Q: The target is the hypersensitive response-inducing protein from leotiomyceta: MKFSAVALFAAAASATAIFKVSDFTAACIAHSAQCSYEFNLASTSTGETTGVSCSAQVTSDGSLPAVTDGTCKESSRTWTVTKNDDGSLVLTASQQATPSSSSTGSHTIAASELEFQQTGASTQQVYTGAAAFVLTS

The starting nanobody is: QVQLAETGGGLVQPGGARTLSCAASESLSNLLDIGWYRQAPGKPRELVAEIFLDGIINYGDSLKGRFTISRDNAANTVNLQMNNLAPEDTALYYCNALTARPGPSRYYWGQGTQVTVSS

Modelled complex:
Amino acid sequence: MKFSAVALFAAAASATAIFKVSDFTAACIAHSAQCSYEFNLASTSTGETTGVSCSAQVTSDGSLPAVTDGTCKESSRTWTVTKNDDGSLVLTASQQATPSSSSTGSHTIAASELEFQQTGASTQQVYTGAAAFVLTS
Amino acid sequence: QVQLAETGGGLVQPGGARTLSCAASESLSNLLDIGWYRQAPGKPRELVAEIFLDGIINYGDSLKGRFTISRDNAANTVNLQMNNLAPEDTALYYCNALTARPGPSRYYWGQGTQVTVSS
């Protein structure tokens, strides 16, 4: 008889918080070819809580699209959304830290946080998860 | 609505130590982060330390090495251990949290607790 249960610990110590996302919304519009992303983005390095407003409205097929050139209002911060084969999305944001380097963080939105909703004949994808999360490196 | 209550402030001698505590009115699991900011008279508010729901810790740049943040989920508190205190650490220390539960995210602030380091 053995009590050889070895607990596997995730090596969470390698992650660094780069940004906080708050008021996150993402939805495709019923009876429209448009989908939108909207969120607030705050840097952890400055300790800011006001952050900057980031958004995009993108033509798509009722599913939340990739975003390759996301911008934020009155800010040089940029962001992207990458679609994975498993139906998850990766939100990545960046800010220049020095003239030659950037701070970049990401968060994976699980497929279980994305729901297809039907409105009449229209089917559209909507984010249903928490409205705040951290982007890590 | 989250209420945050700071305790542990007061007068301390240079080189001394002090532990601040922040009690939250709801579970820490409902918060994306909880932590400490400080503001000295005539200076902008600055981040001291914050701890995220997933256990990641972020310290303010000028405070690394002397301060340690920890979370007690059972007591629903976040503690700041401050060591080797100096007059420049004199400030009003605020607890701050950002909610992560469904619905709009909100920042909440405590009323603050004063730490005074006198020579």

How does it sit on the target?

A: Every structure and binding effect here, however plausible, is computed rather than measured. Numbering runs sequentially along each chain. The binder's D33 and E50 form salt bridges with target K20, while its F52 lies against target A17, K20 and V134. Binder L32 covers target A132 and F133, and binder L98 meets target S22 and A132. The binder's S105, Y37 and N58 hydrogen-bond to target D23, G47 and T44 respectively, and its Y107 rests on target T49.

Q: Call the best design so far the template. How does L32→I/F52→N/S105→T bind compared with it?

A: Far more weakly, by prediction. The candidate has no reliable placement, so its contacts are unknown. Losing the F52 ring could be costly, but the substitutions cannot be separated.

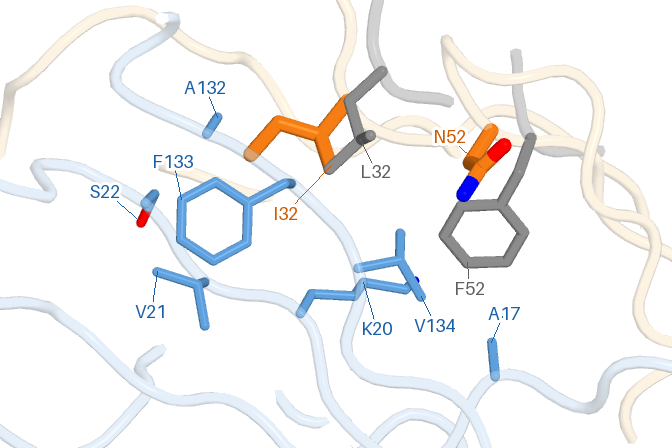
L32→I/F52→N near target K20, A132 and V134, with old side chains gray, new ones orange and target residues blue. Throughout, dashed lines are the polar contacts of just the one model drawn; the text follows the consensus of the predictions, so the two can differ.

Q: Claim: L98→H/A100→Q and the template bind about equally. True or false?

A: False; predicted binding is much worse. H98 trades leucine's contacts with target S22 and A132 for K20, while Q100 only grazes the target. Binder S105 loses its hydrogen bonds to target D23, and a new salt bridge there from binder R106 apparently cannot compensate.

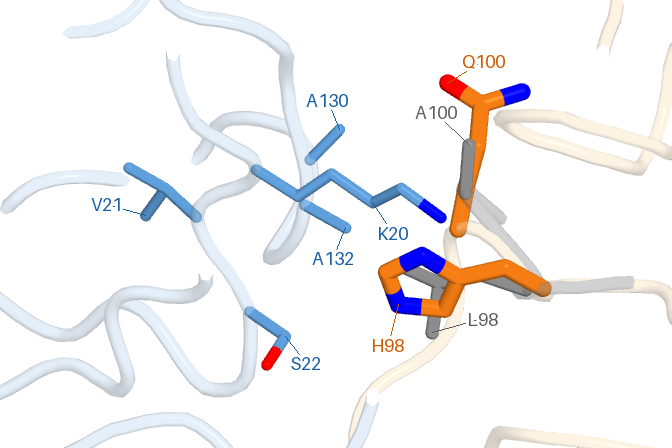
L98→H/A100→Q beside target K20, S22, A130 and A132.

Q: Is F52→V/Y107→G a tighter or looser binder than the template?

A: Far looser in the prediction, with no trustworthy bound arrangement. Both substitutions remove aromatic rings from the interface, which probably leaves too little surface in contact.

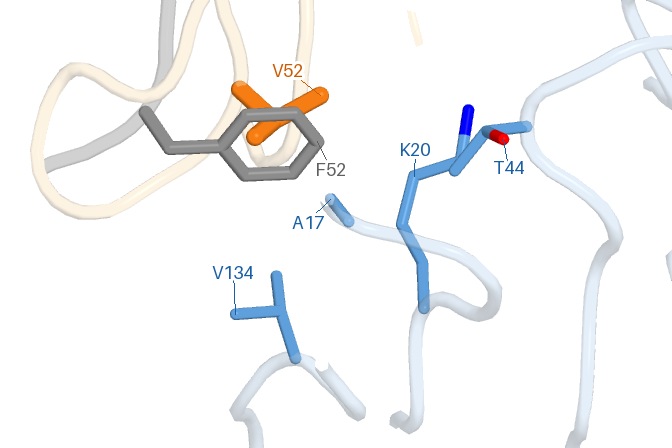
F52→V with target A17, K20, T44 and V134.

Q: Would dropping L32→P/Y107→N mean missing a better binder?

A: No, predicted binding falls sharply. P32 keeps target A132 but loses F133, and N107 hydrogen-bonds to the target's T49 backbone where tyrosine lay against that residue. Reduced nonpolar contact or proline's backbone constraint may be responsible.

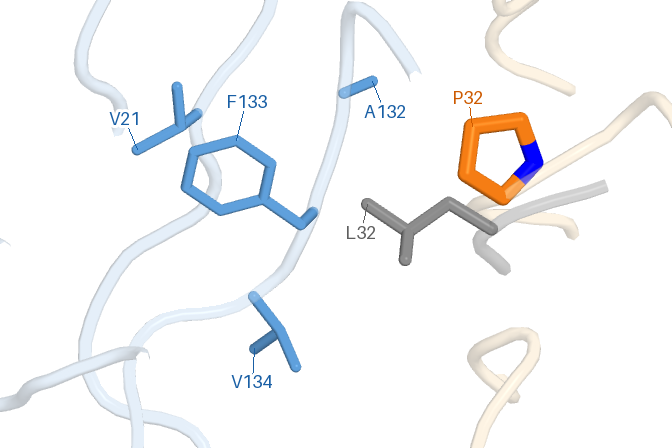
L32→P near target A132, F133 and V134.

Q: Describe how D33→E/D54→G/Y107→R binds compared with the template.

A: It is predicted to bind far more weakly. E33 retains the salt bridge, and G54 gives up a faint contact with target V134. R107 still meets target T49 but brings positive charge close to target K20, a plausible source of repulsion.

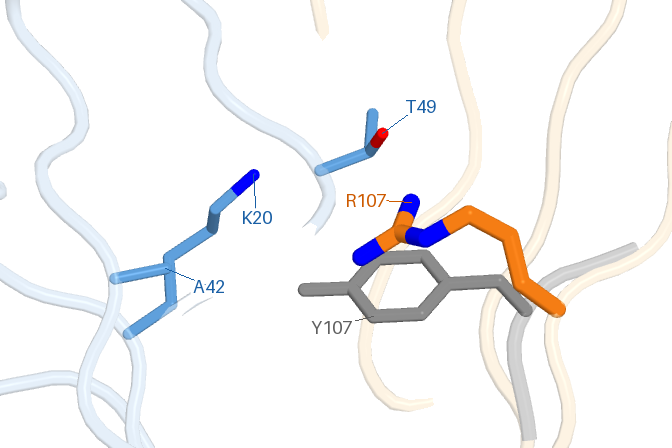
Y107→R with target K20, A42 and T49.

Q: True or false: L32→F/D54→E binds about as well as the template?

A: True, as modelled, so the template stays. Both new side chains settle against target V134, and F32 keeps leucine's contacts, but binder L98 loses target S22. The extra bulk seems tolerated without net benefit.

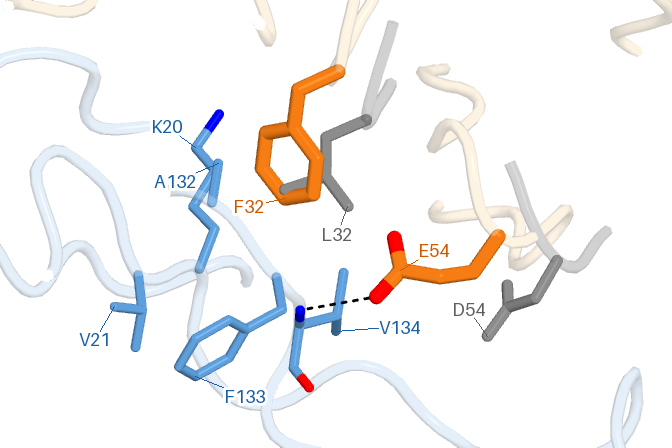
L32→F/D54→E beside target A132, F133 and V134.

Q: Tighter or looser with D54→Y/S105→W/Y107→T?

A: Much looser, by prediction, and no dependable complex emerges. Tryptophan lacks the small hydroxyl that suits target D23, though the other substitutions may also contribute.

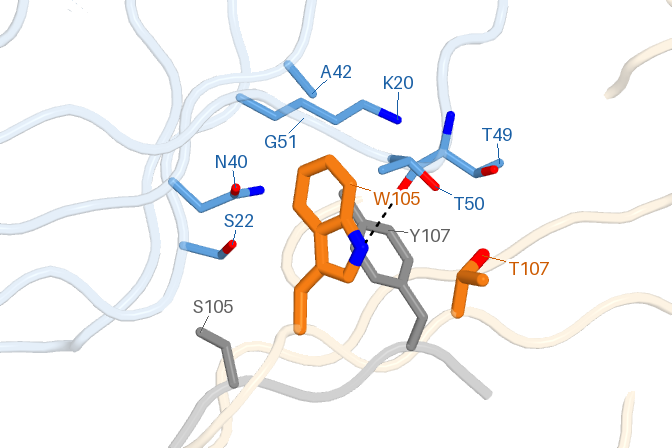
S105→W/Y107→T near target K20, S22 and T49.

Q: If I skip L31→F/I57→L/R101→Y, do I miss a better binder?

A: Yes, it is predicted to bind better and becomes the template. None of the old residues held a steady target contact, nor do F31 and L57. Y101, however, makes a backbone-to-backbone hydrogen bond with target A131. Binder S105 also bonds to that backbone, giving up a bond to target D23. CDR3 may be better seated, though no single substitution can take credit.

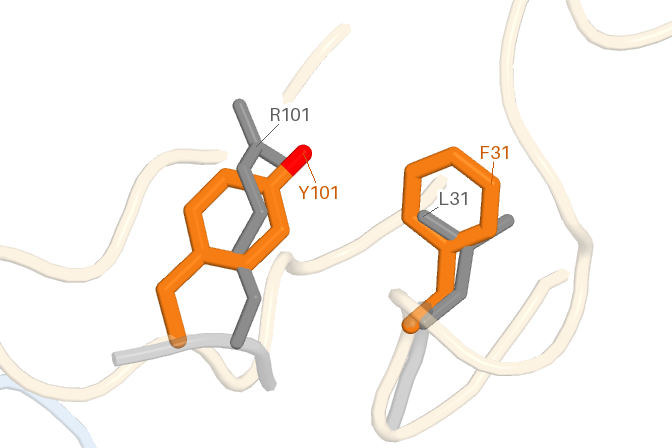
R101→Y/L31→F, with no target residue close enough to draw.

Q: How does Y107→Q compare with this template?

A: Its computed binding is about the same, and it is not carried forward. Glutamine still rests on target T49, so a ring seems dispensable here. Binder Y37 and W109 also reach T49, while Y37 loses its hold on target G47.

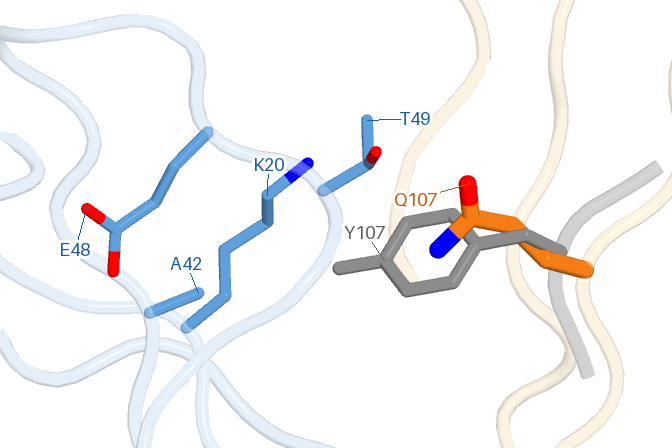
Y107→Q with target K20, A42, E48 and T49.

Q: Claim: F52→W leaves binding about equal. True or false?

A: False; predicted binding is far worse, with no credible placement. Phenylalanine fits against target A17, K20 and V134, and this lone substitution suggests that the larger indole cannot.

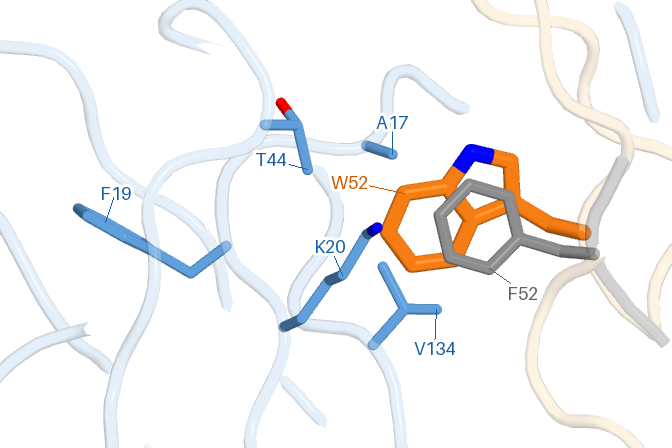
F52→W among target A17, F19, K20 and V134.

Q: Relative to the template, is D54→N/L98→M tighter or looser?

A: Looser, as modelled. N54 brushes target V134 just as aspartate does. M98 keeps target S22 but loses A132, and the bonds from binder Y101 and S105 to target A131 disappear. Branched leucine may support that loop better.

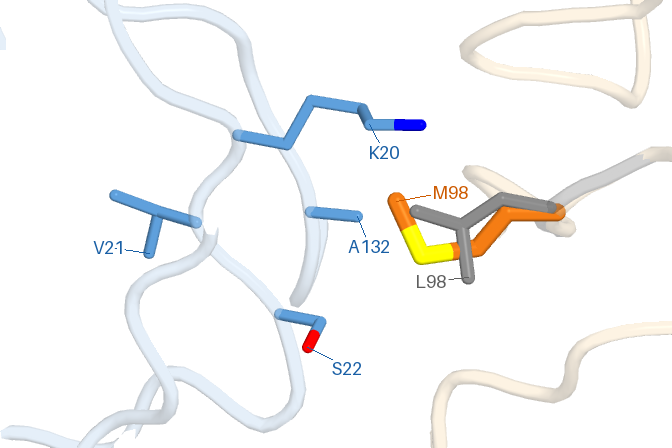
L98→M near target S22 and A132, with the old binder laid onto the new pose.

Q: Would leaving out L32→I cost me a better binder?

A: No, expected binding declines. Isoleucine still touches target A132 and F133, so its own contacts don't explain this. Among the shifts elsewhere, binder S105 regains a bond to target D23 but loses contact with S22 and its bond to A131.

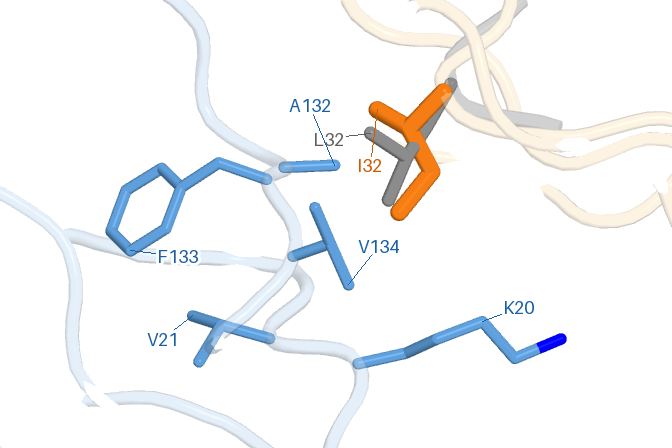
L32→I beside target A132, F133 and V134.

Q: Describe how G103→F binds compared with the template.

A: More tightly, by prediction, making it the new template. Glycine only skims target A131, whereas phenylalanine lies across D23, T25 and A131, probably burying more surface. The backbone bond to target A131 passes from binder Y101 to A100.

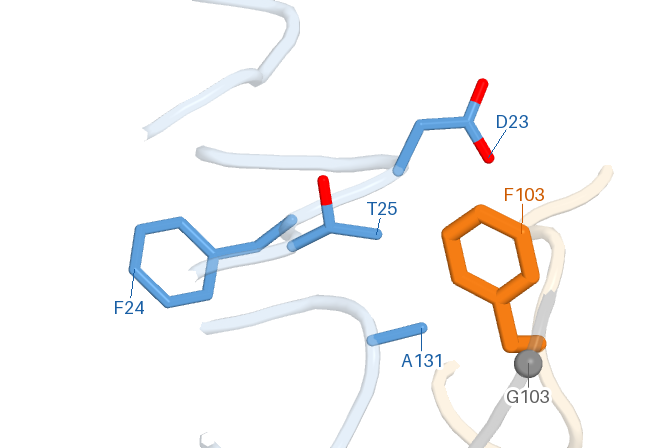
G103→F with target D23, F24, T25 and A131.

Q: True or false: E50→S/A100→W/Y107→F roughly matches the template?

A: False; modelled binding is much worse, and the binder shifts. S50 loses the salt bridge to target K20, W100 contacts target A130 instead of bonding to A131, and F107 touches target T49 and T50. The lost charge pair and the added bulk are both plausible causes.

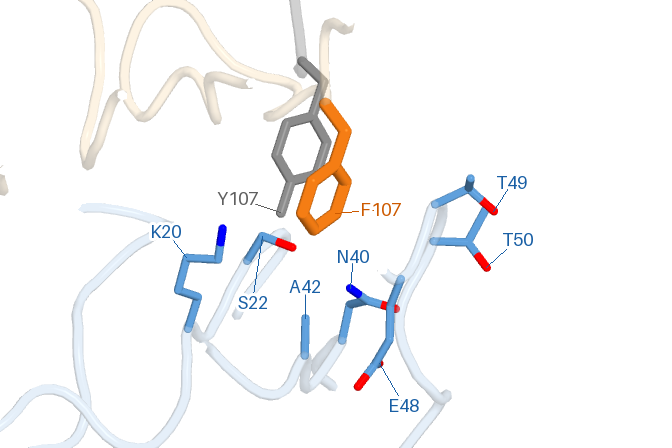
Y107→F near target K20, T49 and T50.

Q: Is D33→S/P104→S tighter or looser than the template?

A: Tighter in the prediction, and both substitutions are kept. S33 gives up its salt bridge and only grazes target K20, while position 104 moves its light touch from target D23 to A131. Binder Y101 takes back the A131 backbone bond, and binder F103 leaves target D23 for T128. Removing proline may let CDR3 resettle, and binder E50 may suffice for the lysine, but neither substitution is tested alone.

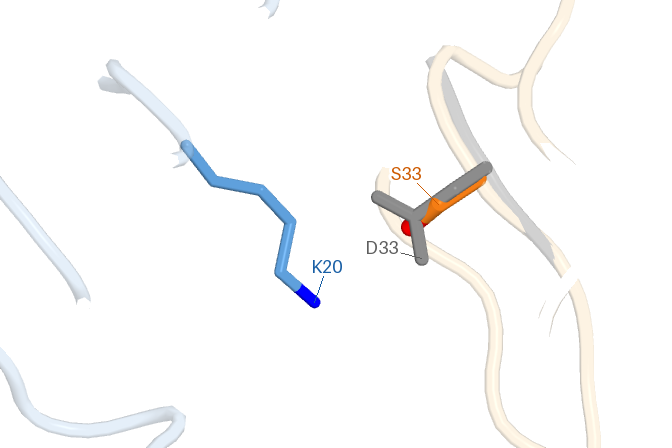
D33→S beside target K20.

Q: If I set N58→L aside, am I missing a better binder?

A: No, predicted binding weakens. Leucine touches target T44 but cannot make asparagine's hydrogen bond to its backbone, and binder L47 loses target G47. A polar side chain seems to suit this spot.

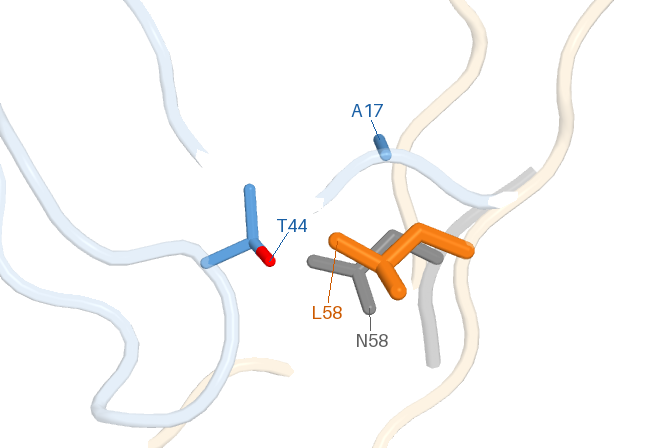
N58→L with target A17 and T44.

Q: Which design comes out best overall?

A: The one carrying L31→F/D33→S/I57→L/R101→Y/G103→F/P104→S, predicted to bind far better than the start, with a confidently modelled interface: QVQLAETGGGLVQPGGARTLSCAASESLSNFLSIGWYRQAPGKPRELVAEIFLDGILNYGDSLKGRFTISRDNAANTVNLQMNNLAPEDTALYYCNALTAYPFSSRYYWGQGTQVTVSS

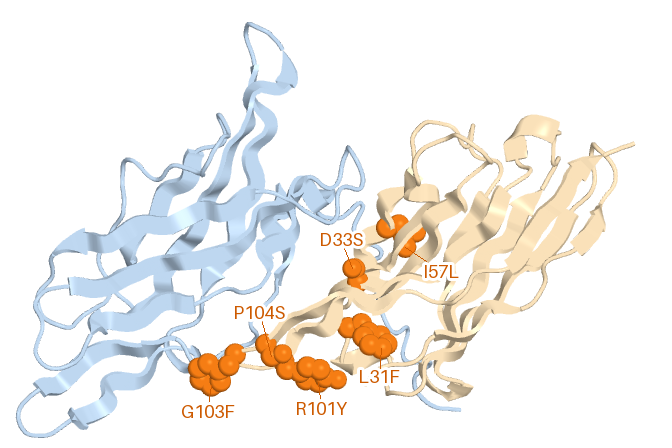
The final complex, with the target pale blue, the binder pale orange and side chains that differ from the start as orange spheres.

Q: What does this target want from a binder?

A: The predictions favor closely fitted nonpolar side chains around target A132 to V134: phenylalanine at binder position 52, leucine at 98, and leucine at 32, where phenylalanine also seems tolerated. The favored design pairs binder E50 with target K20 and needs no second acid at 33. It keeps hydrogen bonds from binder Y37, N58 and S105 to target G47, T44 and D23. In CDR3, it has an aromatic residue at 103 and a backbone bond to target A131, while tyrosine or glutamine at 107 can cover target T49.

Single substitutions argue against tryptophan at 52, isoleucine at 32 and leucine at 58. Less certainly, because they come in combinations, the predictions disfavor proline at 32, replacing L98, removing the E50 charge and placing a positive charge near target K20.